The target was a GntR family transcriptional regulator from Oscillospiraceae.

Target sequence: MINIDLTGRVPIYEQICNGFAELIGNGALQENDKLPGARTLAKELGLNPNTVAKAYSRLEHDGIIYSVAGKGCFVAKQKGHIERKLFEDFDAAASAALRAGVTVVELKDRLDALQKEDNK

Starting minibinder sequence: DDDDDDDDDIDVAFFAEDIADMLQFLKEEGIKITEKILIKILKHAYRQVKASKTYKNDEELKERAYDAAFRFVLSNKDLKFDEKTLEKAFKKFQ

Predicted starting complex, target first:
């Protein structure tokens, strides 16, 4: 659910963009999911359809959604979703190693070694 | 009631092009509202946004005024949109 604050300093269309980014980031919307039409969402949020259309244009410009003529707008492939999952896993493992007494220098050396292995 | 007449001249032309689109949208949602009454709602929303100074330019002022008016009408779609009812509602939402 997207919550809109008409009295805040953040422009309304940016609040819509942030709401969709959050839904995509937490997995409630996934790659190739169809977004509601701008008119439908405007009814749900109690907003001018043009404000929603502006938000969709910004999301498309930023590569977060894509449009298909006559079909609507869809969630684009999220480059950051895969990276975020990988970084979460990396951070958990690195934190556990640090708590166990592995030094930062040792971790850096291991990353260098892994990079050399991949270059083969 | 003299307060309602103070702003009759403010920026009606500012909204004129977009009012027809808003009326059509509201009609399709089954909301009965006249152009005169919608203009009163827009003038109220415009005054509130202008006083808040949360906008960067005239385009954003217009956008925020329309968004506030859309929110008011769609959140109160069971309301009878006449002058007496609006006067009560505007005092509530100051």
């Amino acid at each position: 659910m997207i919550n809109i604050d008409l009295t805040g300093r953040v422009p309304i269309y940016e609040q819509i963009c942030n709401g969709f980014a959050e839904l995509i980031g937490n997995g409630a919307l996934q790659e190739n999911d169809k977004l509601p039409g701008a008119r439908t969402l405007a009814k749900e949020l109690g907003l001018n359809p043009n404000t929603v259309a502006k938000a969709y244009s910004r999301l498309e410009h930023d590569g977060i959604i894509y449009s298909v003529a006559g079909k609507g707008c869809f969630v684009a492939k999220q480059k950051g979703h895969i990276e975020r999952k990988l970084f979460e896993d990396f951070d958990a493992a690195a934190s556990a190693a640090l708590r166990a007494g592995v030094t930062v220098v040792e971790l850096k050396d291991r990353l260098d070694a892994l990079q050399k292995e991949d270059n083969k | 009631d003299d307060d309602d007449d103070d702003d009759d001249d403010i920026d009606v032309a500012f909204f004129a092009e977009d009012i027809a689109d808003m009326l059509q949208f509201l009609k399709e949602e089954g909301i009965k509202i006249t152009e005169k009454i919608l203009i009163k709602i827009l003038k109220h929303a415009y005054r509130q946004v202008k006083a808040s100074k949360t906008y960067k330019n005239d385009e954003e002022l217009k956008e925020r005024a329309y968004d506030a008016a859309f929110r008011f009408v769609l959140s109160n779609k069971d309301l009878k949109f006449d002058e007496k009812t609006l006067e009560k509602a505007f005092k509530k939402f100051q």

All structures and outcomes described here were computed, and none was measured.

When Arg71→Gln was applied to the binder in the first round, predicted binding fell sharply. Arg71, on helix 3, had rested against target Leu6 and hydrogen-bonded to the backbone of target Leu45 and Gly46. The variant could not be placed reliably, but a shorter, neutral side chain is plausibly a poorer partner for backbone carbonyls. The starting design remained the current lead.

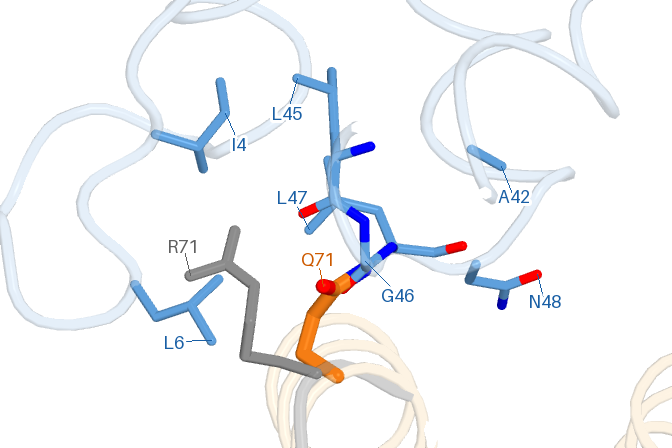
Arg71→Gln laid onto the earlier pose, with the old side chain gray, the new one orange, and target residues including Leu6, Leu45 and Gly46 blue. In every panel, a dashed line is a polar contact in that particular model; only those that persist from model to model count as bonds in the text.

With Glu29→Gln, the binder was predicted to hold the target less firmly. Glu29, on helix 1, had lain against target Lys43 and formed a salt bridge with it. No dependable pose emerged, but since glutamine keeps the size of glutamate, the missing charge was the likely cost in this background.

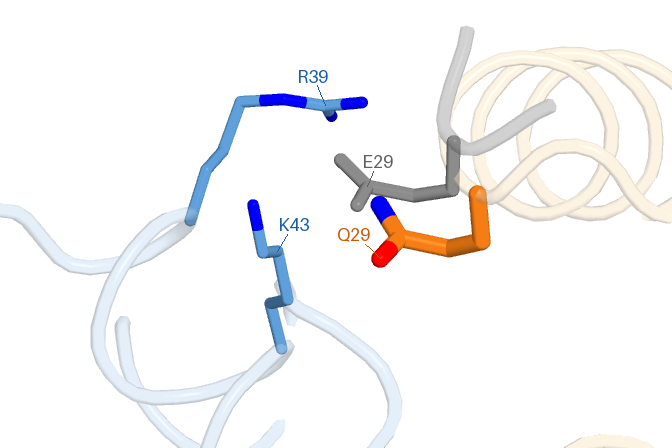
Glu29→Gln beside target Arg39 and Lys43.

The third round tested Glu28→Met, which greatly lowered the computed affinity. Glu28, also on helix 1, had formed a salt bridge with target Arg39. Methionine cannot pair with that charge, which may be why the complex became uncertain.

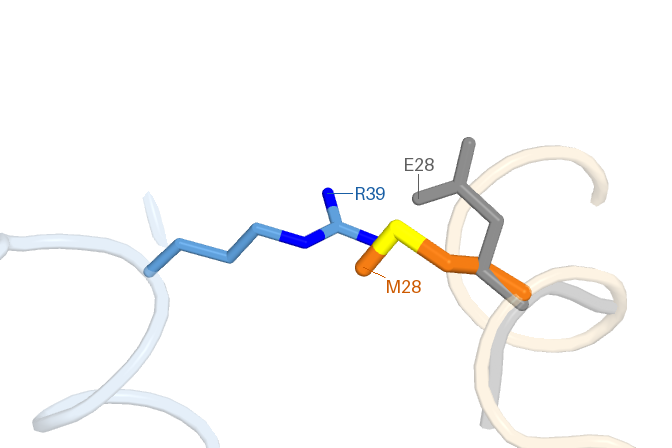
Glu28→Met laid onto the earlier pose, beside target Arg39.

When Leu74→Ile was introduced, modelled binding dropped steeply. Leu74, on helix 3, had sat against Gly46 in a target loop, whereas the variant found no clear binding mode. The two side chains are equally large and both hydrophobic, so the fit against this glycine probably depended on shape.

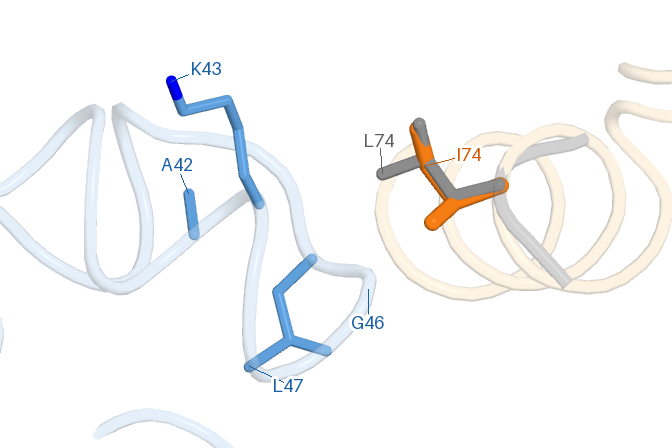
Leu74→Ile laid onto the earlier pose, near target Gly46 and Leu47.

With Thr54→Trp, the binder was expected to grip the target far less firmly. Thr54, in a binder loop, had only grazed target Thr7, Gly8 and Arg9. The variant's placement was unreliable, perhaps because there was too little room for an indole ring.

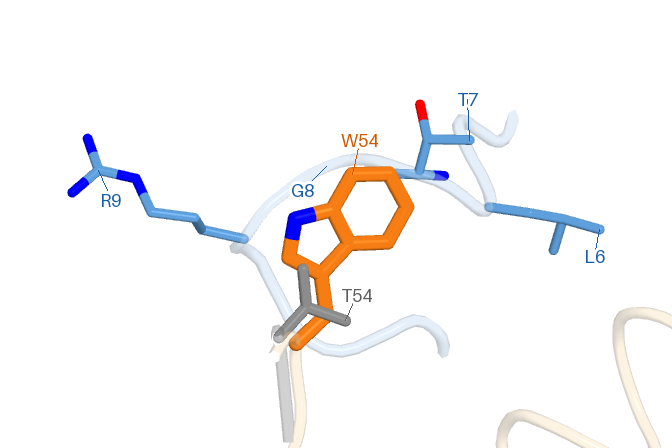
Thr54→Trp laid onto the earlier pose, near target Thr7, Gly8 and Arg9.

Next came Arg64→Asp/Leu74→Val. Relative to the current lead, predicted affinity was much lower. Arg64, on helix 3, had hydrogen-bonded to the backbone of target Leu6, Gly8, Arg9 and Val10. Aspartate cannot donate such bonds, and valine has less reach than leucine toward target Gly46. Either change could have accounted for the poorly defined complex.

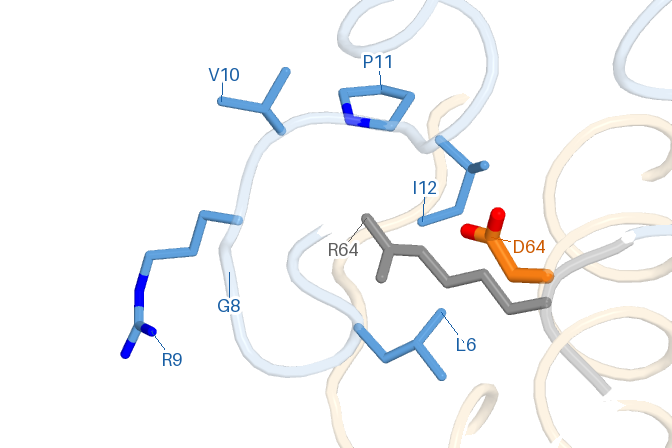
Arg64→Asp near target Leu6, Gly8, Arg9 and Val10.

When Glu63→Leu was applied, computed binding went down markedly. Glu63, on helix 3, had formed a salt bridge with target Lys54. There was no trustworthy pose to inspect, but leucine presumably deprived the lysine of that charged partner.

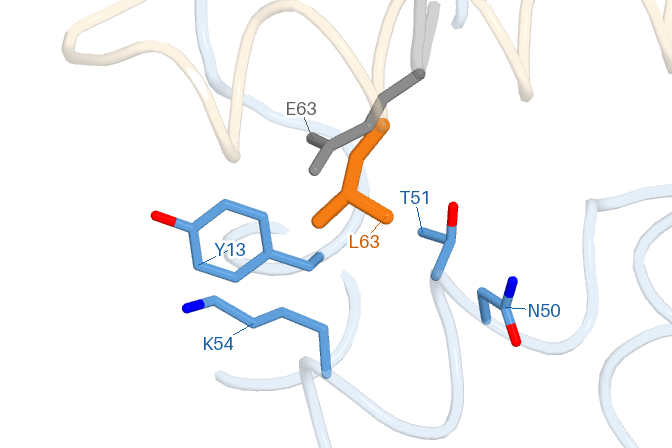
Glu63→Leu near target Tyr13, Thr51 and Lys54.

With Glu60→Gln, the modelled hold on the target was far weaker. Glu60, on helix 3, had merely brushed target Pro11, yet the variant could not be positioned with confidence. So slight a contact did not explain the loss.

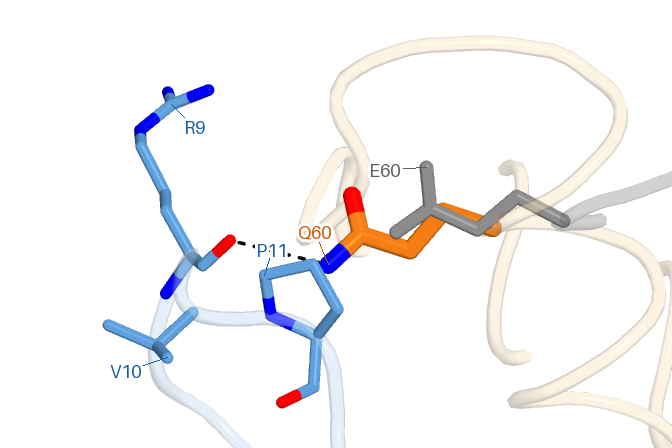
Glu60→Gln near target Arg9, Val10 and Pro11.

The ninth round combined Glu29→Gln/Leu74→Met, and expected affinity was greatly lowered. The pair removed the charge facing target Lys43 and put a more flexible chain at the position facing target Gly46, leaving no well-defined complex. Glu29→Gln alone had cost less, which suggested that methionine added to the damage.

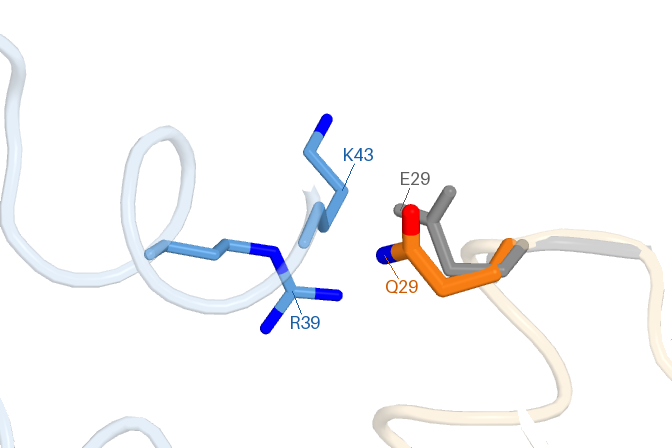
Glu29→Gln laid onto the earlier pose, beside target Arg39 and Lys43.

When Phe70→Ile was applied, predicted binding went up. Phe70, on helix 3, had lain across target Leu47, Asn48 and Pro49. Isoleucine kept the contacts with Leu47 and Asn48 but gave up Pro49, while binder Phe25 gained a contact with target Ala42. The smaller side chain may have let helix 1 settle more closely against the target. This variant became the current lead.

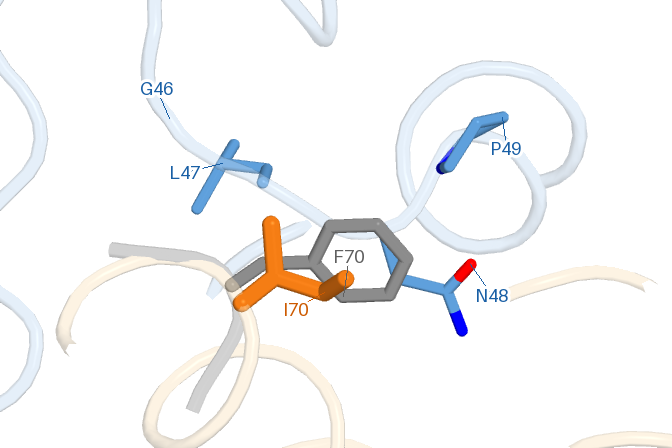
Phe70→Ile against target Leu47, Asn48 and Pro49.

With Glu63→Gln, the binder was predicted to hold the target less firmly. Glu63 had both leaned on target Lys54 and paired with its charge, whereas glutamine only skimmed target Tyr13, Thr51 and Lys54. Target Gly46 also lost its hydrogen bond from binder Arg71 and its contact with binder Leu74. Together with the earlier leucine result, this implied that the salt bridge helped to seat helix 3.

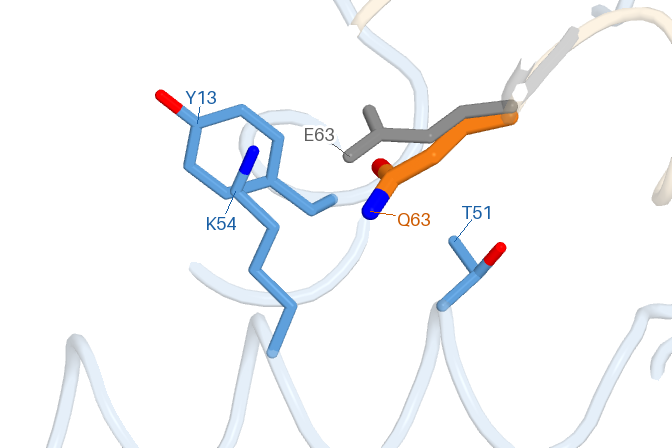
Glu63→Gln near target Tyr13, Thr51 and Lys54.

The twelfth round tested Glu29→Asp/Glu63→Arg, which lowered computed affinity severely. Aspartate shortened the acid that had reached target Lys43, and arginine put a like charge at the position facing target Lys54. Repulsion was a plausible cause, but the pose was uncertain and the two effects could not be separated.

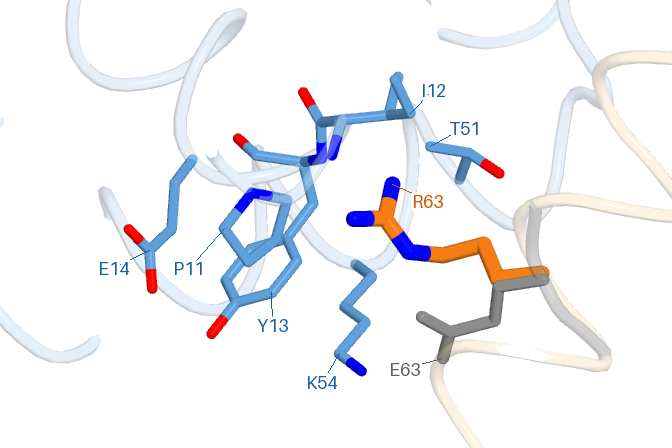
Glu63→Arg laid onto the earlier pose, near target Tyr13, Glu14 and Lys54.

When Arg71→Met was introduced, modelled binding went down. The methionine side chain cannot replace arginine's hydrogen bonds to the backbone of target Leu45 and Gly46. The binder adopted a different pose, with Met71 against target Ala53, Tyr56 and Cys73, suggesting that those bonds had helped to specify where it sat.

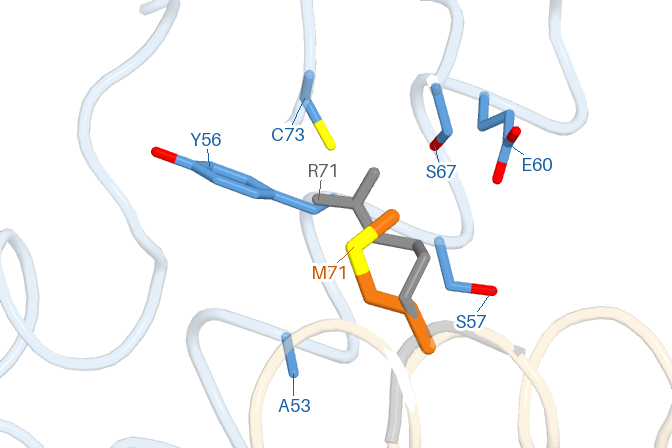
Arg71→Met with the old binder laid onto the new pose, near target Ala53, Tyr56 and Cys73.

With Thr54→Val, the binder was expected to hold the target more firmly. Valine, like threonine, made only glancing contact with target Thr7, Gly8 and Arg9, so the contacts did not explain the gain. Unlike tryptophan, it preserved the size of the original residue, exchanging a hydroxyl for a methyl group. The change joined Phe70→Ile in the current lead.

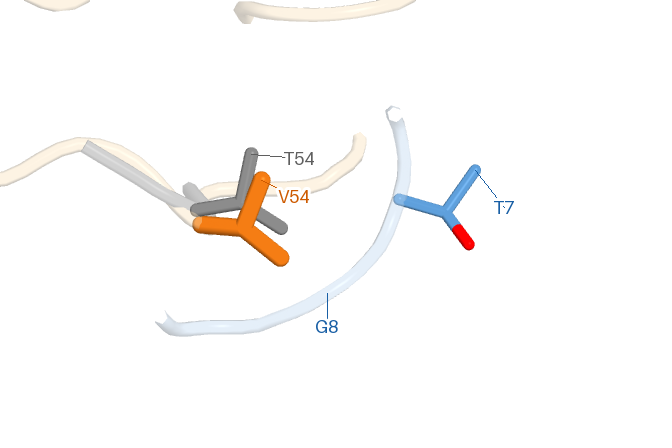
Thr54→Val beside target Thr7 and Gly8.

Asp21→Asn/Asp67→Asn followed, and predicted affinity fell far below that of the current lead. Asp67, on helix 3, had nestled against target Leu47 and Thr51, hydrogen-bonding to Thr51 and the backbone of target Asn48. Asn67 kept all of this and also reached target Ile12. On helix 1, Asp21 had lacked a steady partner, and Asn21 just grazed target Arg39 and Asn50. Binder Asp18 gained a hydrogen bond to target Asn50, and binder Glu63 a contact with target Thr51. These additions did not account for the decline, which may instead have reflected the removal of two negative charges near a basic surface.

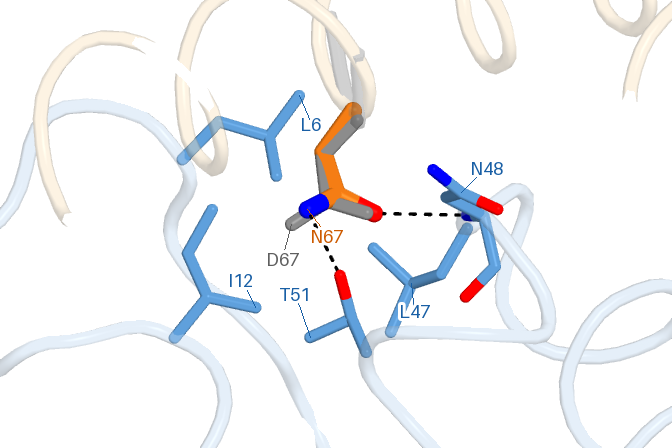
Asp67→Asn among target Ile12, Leu47, Asn48 and Thr51.

When Gln24→Glu/Thr85→Asn was applied, computed binding stayed roughly flat. Position 24, on helix 1, touched target Arg39 only lightly with either side chain, so the added acid formed no salt bridge there. Position 85, on helix 4, had no lasting target contact before or after. Neither change was kept.

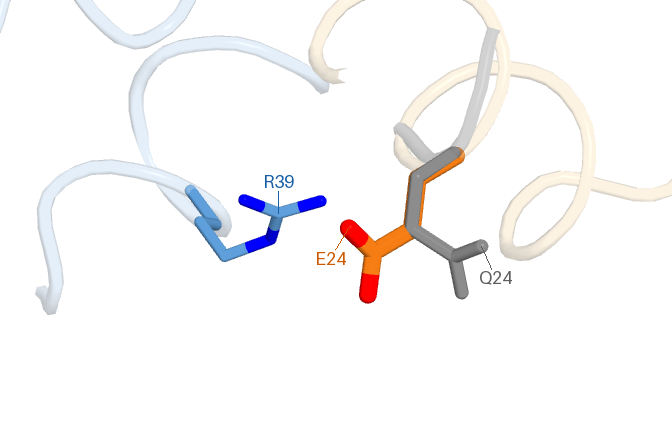
Gln24→Glu beside target Arg39.

With Arg71→Gln, now made in the current lead, the modelled hold on the target weakened. Glutamine retained the contact with target Leu6 and the hydrogen bonds to the backbone of target Leu45 and Gly46, so no missing contact explained the result. Arginine's charge or reach probably mattered, as every replacement at this position had fared worse.

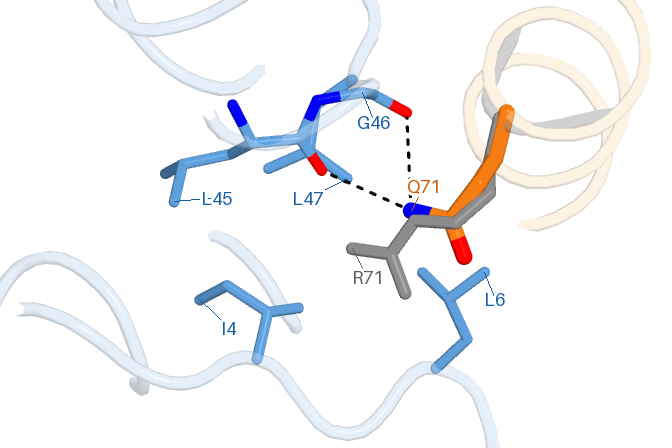
Arg71→Gln near target Leu6, Leu45 and Gly46.

The eighteenth round paired Phe25→Trp/Leu74→His, and expected affinity was sharply lowered. Phe25, on helix 1, had fitted among target Arg39, Ala42, Lys43 and Pro49, while Leu74 had covered target Gly46. Tryptophan may have been too bulky, or histidine too polar and differently shaped. No reliable complex emerged, and neither change could be singled out.

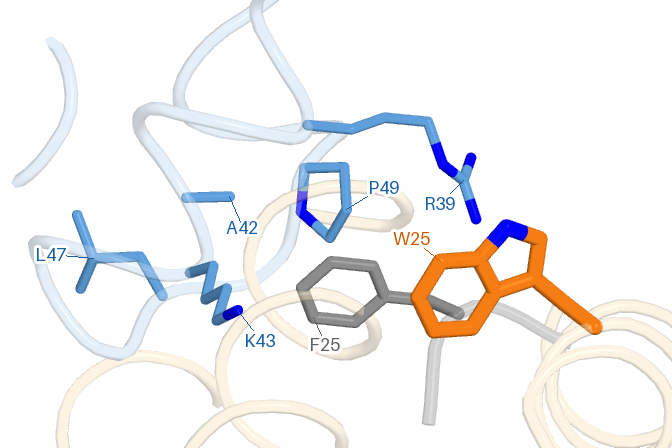
Phe25→Trp laid onto the earlier pose, among target Arg39, Ala42, Lys43 and Pro49.

When Glu29→Gln/Tyr66→Gln was applied, predicted binding went up. Gln29 still lay against target Lys43, although without the salt bridge. On helix 3, Gln66 kept tyrosine's contact with target Asn48 and added a hydrogen bond to it, and binder Asp21 gained a salt bridge with target Arg39. The earlier loss with Glu29→Gln made Gln66 the likelier source of the gain, but that test had used a different background and Tyr66→Gln was never tried alone. Both changes were carried forward.

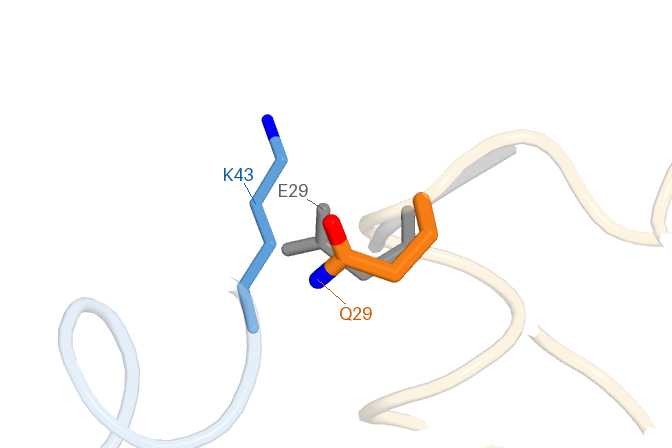
Glu29→Gln beside target Lys43.

The best design overall thus carried Glu29→Gln/Thr54→Val/Tyr66→Gln/Phe70→Ile. Its interface was modelled with confidence, and its predicted binding was far better than that of the starting design.

Final sequence: DDDDDDDDDIDVAFFAEDIADMLQFLKEQGIKITEKILIKILKHAYRQVKASKVYKNDEELKERAQDAAIRFVLSNKDLKFDEKTLEKAFKKFQ

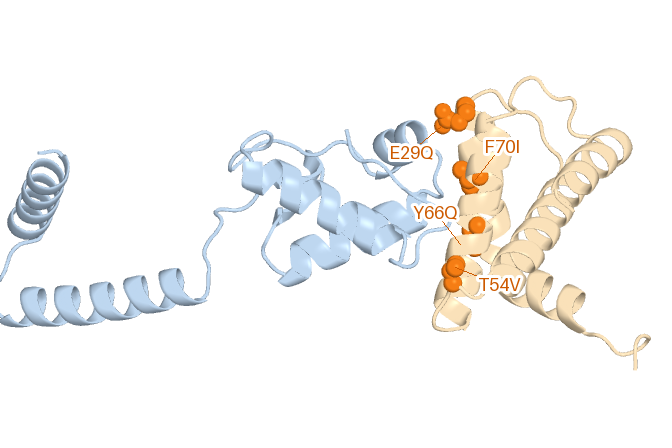
The whole final complex, with the target pale blue, the binder pale orange, and the side chains that differ from the start as orange spheres.

The predictions favored a binder whose helix 3 supplied hydrogen bonds to the target's loops. Binder Arg64 engaged the backbone of target Leu6, Gly8 and Val10, and Arg71 that of target Leu45 and Gly46, while Gln66 and Asp67 met target Asn48, with Asp67 also reaching target Thr51. Acids were favored opposite basic residues: binder Asp21 and Glu28 paired with target Arg39, and binder Glu59 and Glu63 with target Lys54. Opposite target Lys43, neutral Gln29 was accepted only in the design that also carried Gln66.

For nonpolar contact, the predictions favored binder Phe25 beside target Ala42 and Pro49, isoleucine over phenylalanine at position 70, and leucine at position 74, with a small valine at loop position 54. They argued against replacing Arg71, reshaping Leu74, placing a bulky ring at position 54, or neutralizing Glu28, Glu60, Glu63 or the Asp21 and Asp67 pair.